A binder for this site on a DUF943 family protein from Enterobacterales had to accommodate mixed chemistry: a loop rich in acidic side chains, lysines on neighbouring loops, and hydrophobic residues on adjacent strands. The binder was an antibody Fv. All structures and outcomes described here were computed, and none was verified by measurement.

Target sequence: MLVIFVSAVWWLSKPTEIIAAHGKSILLVKHFPYFKSQKIAWWEANKDMLKEKYGLPVTDEEGFYTVYILDYGDGYRVNRGTDEDADLLCFDDMKSKANCIEKEPLFRISHSRNIPLSYE

Starting design: VH: EVQLQQSGAELVKAGASVKLSCPASGLTISRENFHWVKQRPEQGLEWIGRINALVGQTKFDPKFQGKATITADTSSNTAYLQLSSLTSEDTAVYYCARADRRGLDYWGQGTTLTVSS VL: DIQMTQSSSSFSVSLGDRVTITCKATEDIDNNLAWYQQKPGSAPRLLISGASTLQTGVPSRFSGSGSGKDYTLSITSLQTEDVATYYCQQNRKYPVTFGGGTKLEIK

The predicted pose of the binder on its target:
Amino acid sequence: MLVIFVSAVWWLSKPTEIIAAHGKSILLVKHFPYFKSQKIAWWEANKDMLKEKYGLPVTDEEGFYTVYILDYGDGYRVNRGTDEDADLLCFDDMKSKANCIEKEPLFRISHSRNIPLSYE
Amino acid sequence: EVQLQQSGAELVKAGASVKLSCPASGLTISRENFHWVKQRPEQGLEWIGRINALVGQTKFDPKFQGKATITADTSSNTAYLQLSSLTSEDTAVYYCARADRRGLDYWGQGTTLTVSS
Amino acid sequence: DIQMTQSSSSFSVSLGDRVTITCKATEDIDNNLAWYQQKPGSAPRLLISGASTLQTGVPSRFSGSGSGKDYTLSITSLQTEDVATYYCQQNRKYPVTFGGGTKLEIK
Repeated sequence: MLVIFVSAVWWLSKPTEIIAAHGKSILLVKHFPYFKSQKIAWWEANKDMLKEKYGLPVTDEEGFYTVYILDYGDGYRVNRGTDEDADLLCFDDMKSKANCIEKEPLFRISHSRNIPLSYE
Repeated sequence: EVQLQQSGAELVKAGASVKLSCPASGLTISRENFHWVKQRPEQGLEWIGRINALVGQTKFDPKFQGKATITADTSSNTAYLQLSSLTSEDTAVYYCARADRRGLDYWGQGTTLTVSS
Repeated sequence: DIQMTQSSSSFSVSLGDRVTITCKATEDIDNNLAWYQQKPGSAPRLLISGASTLQTGVPSRFSGSGSGKDYTLSITSLQTEDVATYYCQQNRKYPVTFGGGTKLEIK
């Protein structure tokens, strides 16, 4: 039985917030579910909305797509040099110099015509 | 211990394509940036491009746009360089290297590619 | 693109010499400069990052200095194992670029 404190229940119950989509494969979020089954449920519940609103994912000619769900964390920051900082992922589709986030992967969904849905 | 154990030497005909591999051990490539560097015989180092393997994001030197493709496979922990439409100018040693903010701190041993007519 | 120029392609040196290798960028690279050593048949080895930060395992006779556009690699008391080609590299802007290299040869 999970032991829940009031603050832990509050933190875990916050709805997932979509902050941004980058390209046709990357989604930045806050408050993403902790357990894999909850992550899968979230994706299944929201995948049609994500396609309609963000055009995500885009399937290639072979029927393949991948979606990366990343933690927004402390938000965008300025790249201090090239994108060669091992700790950062930077986005060229932004006008601001503050266009990088910490590398914090949460979930990955992969699909192709010949391979069943894969969650990681 | 980090190791980048590049694939063995290749002899390929002009006009063909080749895919060079860079399997990694001692690190998880999904958190890494990997660079590819070309060195023709008796020549200097030439940067081809890099991949941020977390999401497959790439950057290239303009000279290699359309020539080179860089990918990563997180399930096999391997980075790849594909070169298309090979010519004699593609004959070189190709290095993969892991980047951190301090530079290219781990290098593979290099793969020698020879392009025959 | 930022071009990196190493003014000498080779130096003739003697064991025990102090050797200075220079590297010039076409624009300010804000100390985003690395130095590499390469021996024949081997991959390059990172010696110095951030213009002056010595990498772990690199002998203390190596040092880096400079700022802006002008950077220097110094070797005090040259050893036989230091005979190699040395490359500078900027990582301030894409595309990442290398200098042409400076080869040390024994007199």

Numbering runs sequentially along each chain rather than by an antibody scheme. Binder residues are marked heavy or light, and all others belong to the target. Each step mutated the working design, the best found up to that point, and was compared with it.

The first step, heavy N52R with heavy L54I, was predicted to weaken binding. In CDR-H2, heavy N52 had hydrogen-bonded to K103 and the L88 backbone and rested on L89, while heavy L54 lay against L70, K103 and P105. The variant could not be placed reliably and was dropped. An arginine beside K103 may have been repelled, although the branched isoleucine could also have contributed.

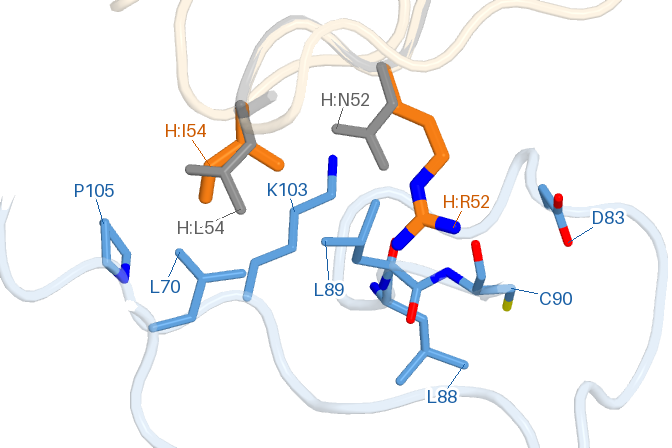
Heavy N52R and L54I laid onto the earlier pose near L70, L89 and K103, with old side chains gray, new ones orange and target residues blue. Each close-up shows one of several predicted models, with close polar atoms joined by dashes; only those that persist from model to model count as bonds in the text.

With heavy H35V, R50L and L54W and light Y94F in place, predicted binding was far worse, and no dependable pose emerged. Heavy R50 had formed a salt bridge with E84, which leucine cannot make. Light Y94 had touched T82, whereas heavy H35 had no steady partner. The lost charge and the bulky tryptophan were both plausible causes, and the starting design was retained.

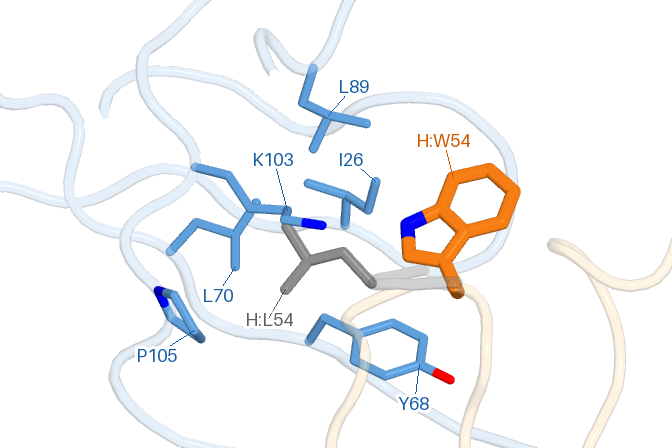
Heavy L54W with I26, Y68, L70, L89, K103 and P105.

Carrying heavy R31H and light V96Q, the binder was severely impaired in the model, its position was uncertain, and it was set aside. Heavy R31 in CDR-H1 had hydrogen-bonded with K103, including its backbone, which a shorter histidine might not reach. Light V96 had made no steady contact.

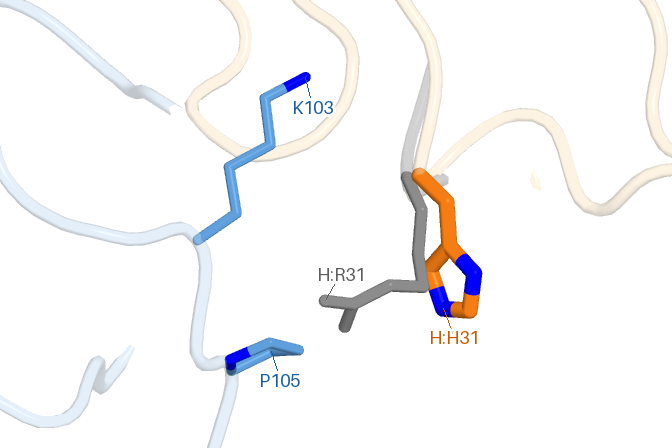
Heavy R31H laid onto the earlier pose beside K103 and P105.

Following heavy R31Y, L54Y, D100R and R101E, the target was expected to be bound much less well. No trustworthy complex was obtained, and nothing was kept. In CDR-H3, heavy D100 had only grazed E84 and A86, but heavy R101 had lain on D85 and paired with D87. A glutamate there would probably be repelled, and the two tyrosines also brought rings to positions that had contacted K103.

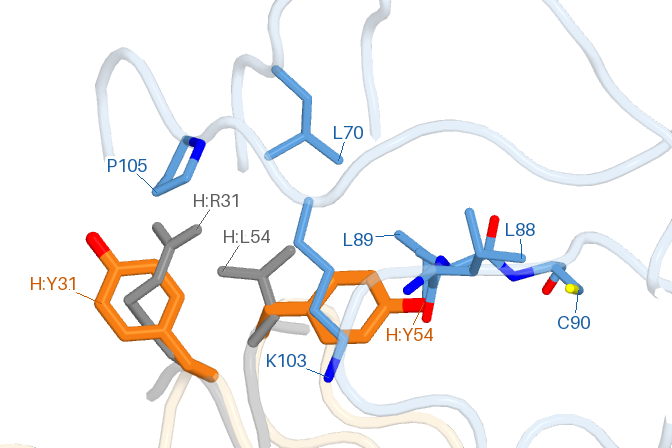
Heavy L54Y and R31Y laid onto the earlier pose near L70, L89, K103 and P105.

Heavy N52E and light Y94W were examined next and were predicted to enhance binding. Heavy E52 gave up the asparagine's hydrogen bond to L88 but stayed on L89 and formed a salt bridge with K103, a natural partner for a carboxylate. The larger light W94 in CDR-L3 covered D83 as well as T82. Elsewhere, heavy N33 settled against D83, heavy R102 paired with E84, heavy R50 now paired with D83, and heavy L54 left L70. Both mutations entered the working design, with their separate contributions unresolved.

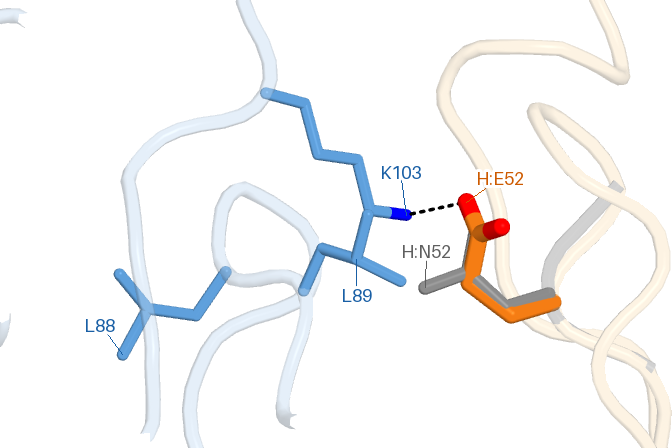
Heavy N52E with L88, L89 and K103.

The light N32Y and R92K variant bound about as well in the model. Light N32 in CDR-L1 had skimmed R80 and G81, whereas the tyrosine lay against both and against E84, to which it also hydrogen-bonded. Light K92 remained as peripheral as the arginine. The added contacts brought no evident gain, and the pair was not adopted.

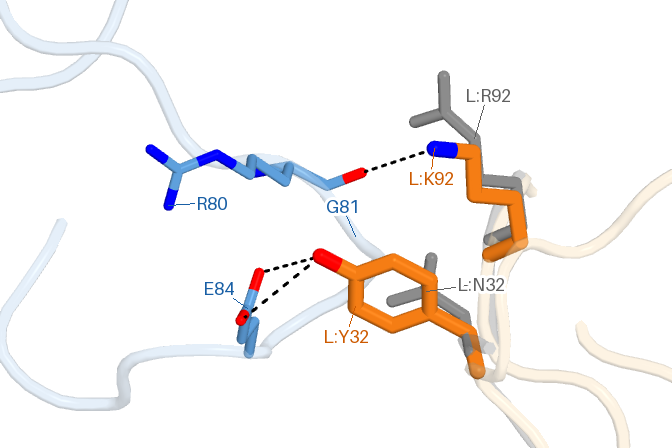
Light N32Y and R92K with R80, G81 and E84.

For heavy R31Q with heavy R50H, the prediction was a steep fall in binding, without a credible pose. Heavy R31 had hydrogen-bonded to the K103 backbone, and heavy R50 had supplied a salt bridge to D83. Both replacements were shorter and largely uncharged, so they may have fallen short of these partners. The working design stood.

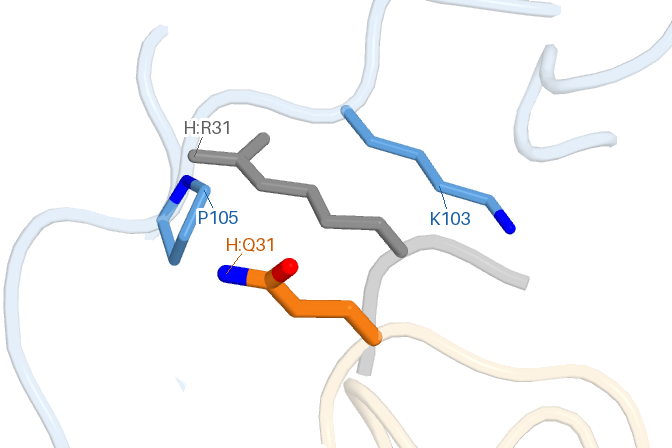
Heavy R31Q with K103 and P105.

With heavy E52Q, L54F, K59R and R102F in place, the binder was predicted to hold the target less well. Heavy Q52 kept L89 but lost the salt bridge to K103, and heavy F102 lost the one to E84. Heavy N33 and H35 also let go of D83. Heavy R59 preserved the lysine's pairing with D92, and heavy F54 added L70 and E104. That extra packing apparently did not offset the polar losses, and the variant was discarded.

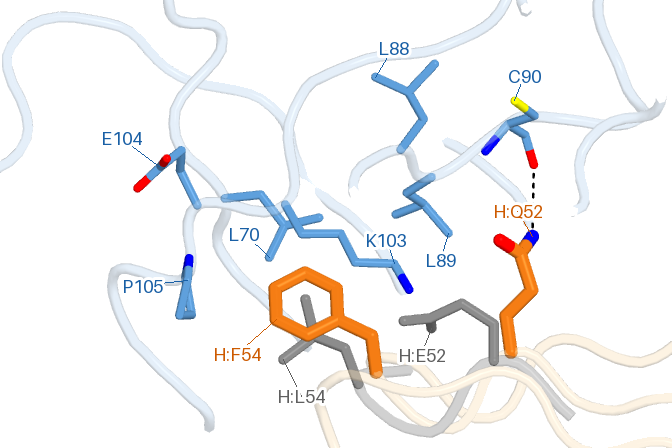
Heavy L54F and E52Q with L70, L89, K103, E104 and P105.

Carrying heavy T28S, A99P and L104G and light N91Y, the binder was greatly improved in predicted binding, and all four were carried forward. Light Y91 kept the backbone hydrogen bonds to T82 and added side-chain packing on E84. Heavy P99 only brushed A86, where the alanine had sat on D83, and heavy positions 28 and 104 had no steady contact before or after. Heavy R31 gained P105 and a further hydrogen bond with K103, while heavy R102 lost its salt bridge to E84. The proline and glycine may have reshaped CDR-H3, but no single mutation could be credited.

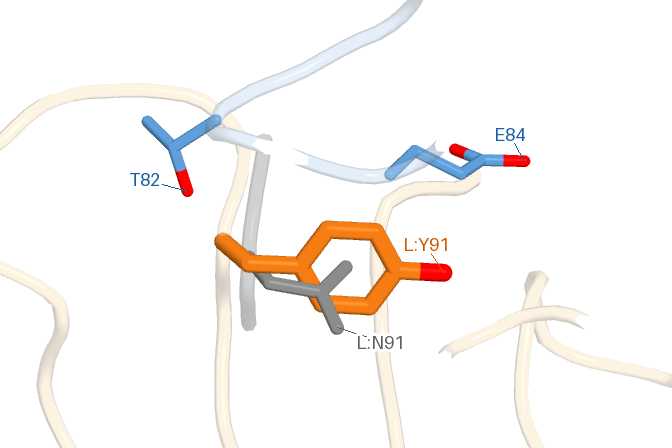
Light N91Y with T82 and E84.

Following heavy R50S and R101K and light Y91F and K93R, computed binding dropped sharply, the pose became uncertain, and the set was rejected. Serine could not reproduce the salt bridge from heavy R50 to D83, perhaps the most serious loss. The other changes were conservative, at heavy R101 on E84, light Y91 on T82 and E84, and light K93 at the fringe of T82.

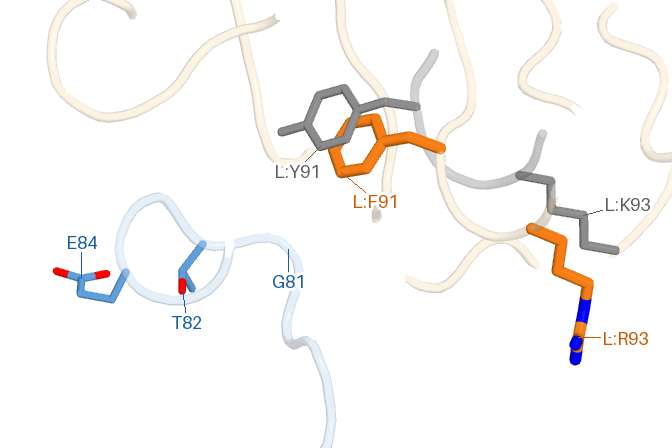
Light Y91F and K93R with G81, T82 and E84.

Heavy L54N with light N32D gave a prediction of greatly reduced binding and no reliable placement, so neither was kept. A small polar amide replaced the leucine that had rested on K103 and P105, probably forfeiting nonpolar contact. The aspartate added negative charge where light N32 had been in marginal contact with R80, G81 and the acidic E84.

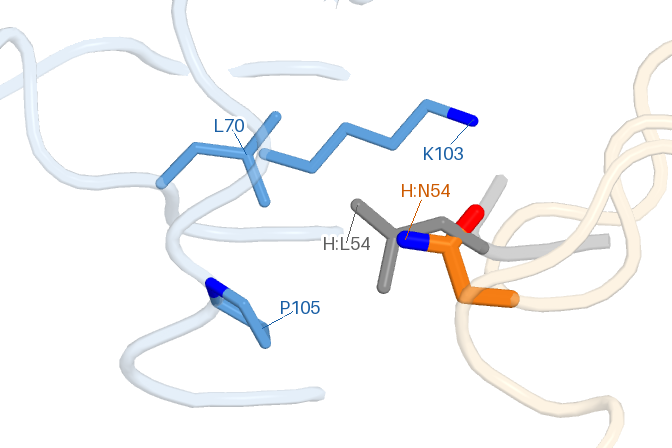
Heavy L54N laid onto the earlier pose near L70, K103 and P105.

The heavy L54F and light N31R variant bound far worse in the model and was abandoned. Heavy F54 kept K103 and P105 and additionally reached L70, L89 and E104, while light position 31 had no steady partner in either form. These contacts did not explain the decline.

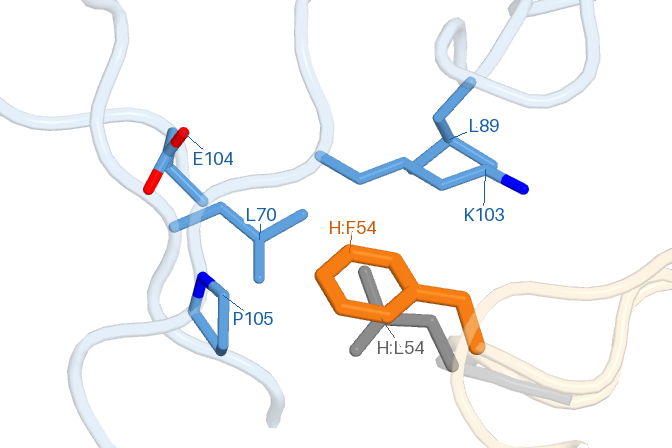
Heavy L54F with L70, L89, K103, E104 and P105.

For heavy N33Y with heavy H35R, the prediction was much weaker binding, and the complex could not be modelled with confidence. Heavy N33 had hydrogen-bonded to both D83 and K103, with heavy H35 just touching D83. Two larger side chains may have crowded this junction despite the arginine's complementary charge. The working design was unchanged.

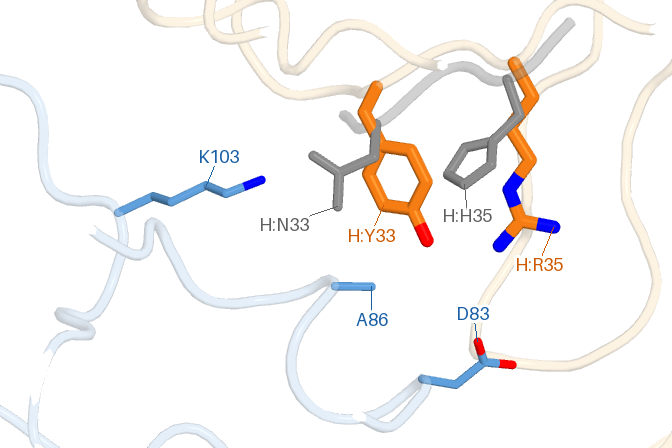
Heavy N33Y and H35R with D83, A86 and K103.

With heavy A53T and L54M in place, the binder was predicted to bind better, and both were adopted. Heavy M54 extended the leucine's contacts from K103 and P105 to L70 and L89. Phenylalanine had reached these too, so any advantage may have come from methionine's slim, flexible shape. Heavy position 53 remained without steady contact, though an indirect effect was possible. Heavy H35 closed on D83 and heavy D100 on A86, while heavy R31 traded a backbone hydrogen bond for packing on K103.

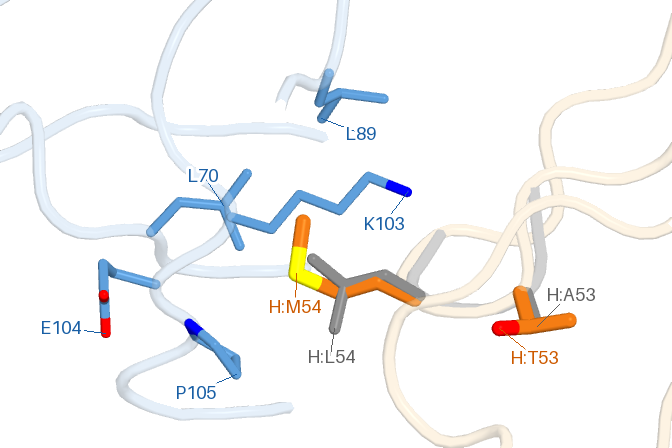
Heavy L54M and A53T with L70, L89, K103, E104 and P105.

Carrying heavy R31Y, M54L, V55L and D100W, the binder was badly impaired in predicted binding, lacked a convincing pose, and was not retained. Tyrosine could not replace the salt bridge that heavy R31 now made with E104. Leucine at heavy 54 had previously missed L70 and L89. The larger residues at heavy 55, where valine fitted against I26, Y68, L70 and L89, and heavy 100, beside A86, may have lacked room.

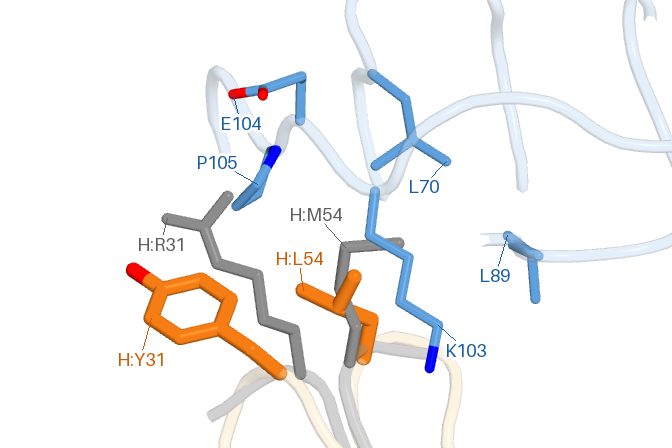
Heavy M54L and R31Y laid onto the earlier pose near L70, L89, K103, E104 and P105.

Following heavy N33W and light V96P, the target was expected to be bound far less well. Heavy W33 lay on A86 instead of engaging D83 and K103, and light P96 lost the valine's faint contact with T82. The pose shifted, separating heavy H35 from D83, heavy R101 from the E84 backbone and light Y91 from G81. The indole was plausibly too large for this position, and the pair was dropped.

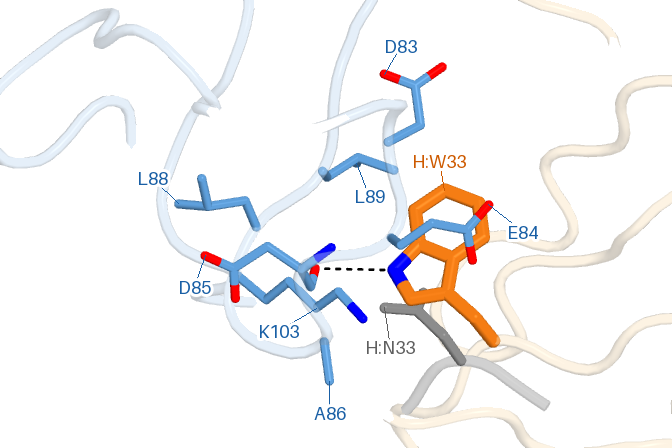
Heavy N33W with D83, E84, A86, L89 and K103.

The best design overall therefore carried heavy T28S, N52E, A53T, L54M, A99P and L104G and light N91Y and Y94W. It was predicted to bind far better than the start, through a confidently modelled interface.

Final design: VH: EVQLQQSGAELVKAGASVKLSCPASGLSISRENFHWVKQRPEQGLEWIGRIETMVGQTKFDPKFQGKATITADTSSNTAYLQLSSLTSEDTAVYYCARPDRRGGDYWGQGTTLTVSS VL: DIQMTQSSSSFSVSLGDRVTITCKATEDIDNNLAWYQQKPGSAPRLLISGASTLQTGVPSRFSGSGSGKDYTLSITSLQTEDVATYYCQQYRKWPVTFGGGTKLEIK

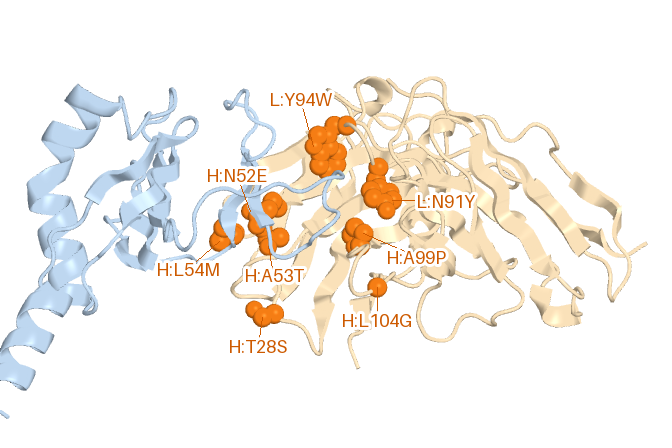
The whole final complex, with the target pale blue, the binder pale orange and side chains that differ from the start as orange spheres.

The predictions favored matching charge locally. Around K103, that meant a carboxylate at heavy 52, a compact amide at heavy 33, and an arginine at heavy 31 reaching the K103 backbone and E104. The acidic residues were met by heavy R50 and H35 at D83, heavy R101 and R102 at E84 and D85, and heavy K59 at D92. Flexible methionine at heavy 54 and small valine at heavy 55 suited the hydrophobic patch of I26, Y68, L70, L89 and P105. Aromatics at light 91 and 94 covered G81 to E84, with the light 91 backbone bonded to T82.

The predictions disfavored variants that replaced heavy R31 or R50, removed the negative charge at heavy 52, or put large aromatics at heavy 33 or 54, and additional contacts alone did not ensure a gain. Because every step combined mutations, these preferences remained inferences about individual positions.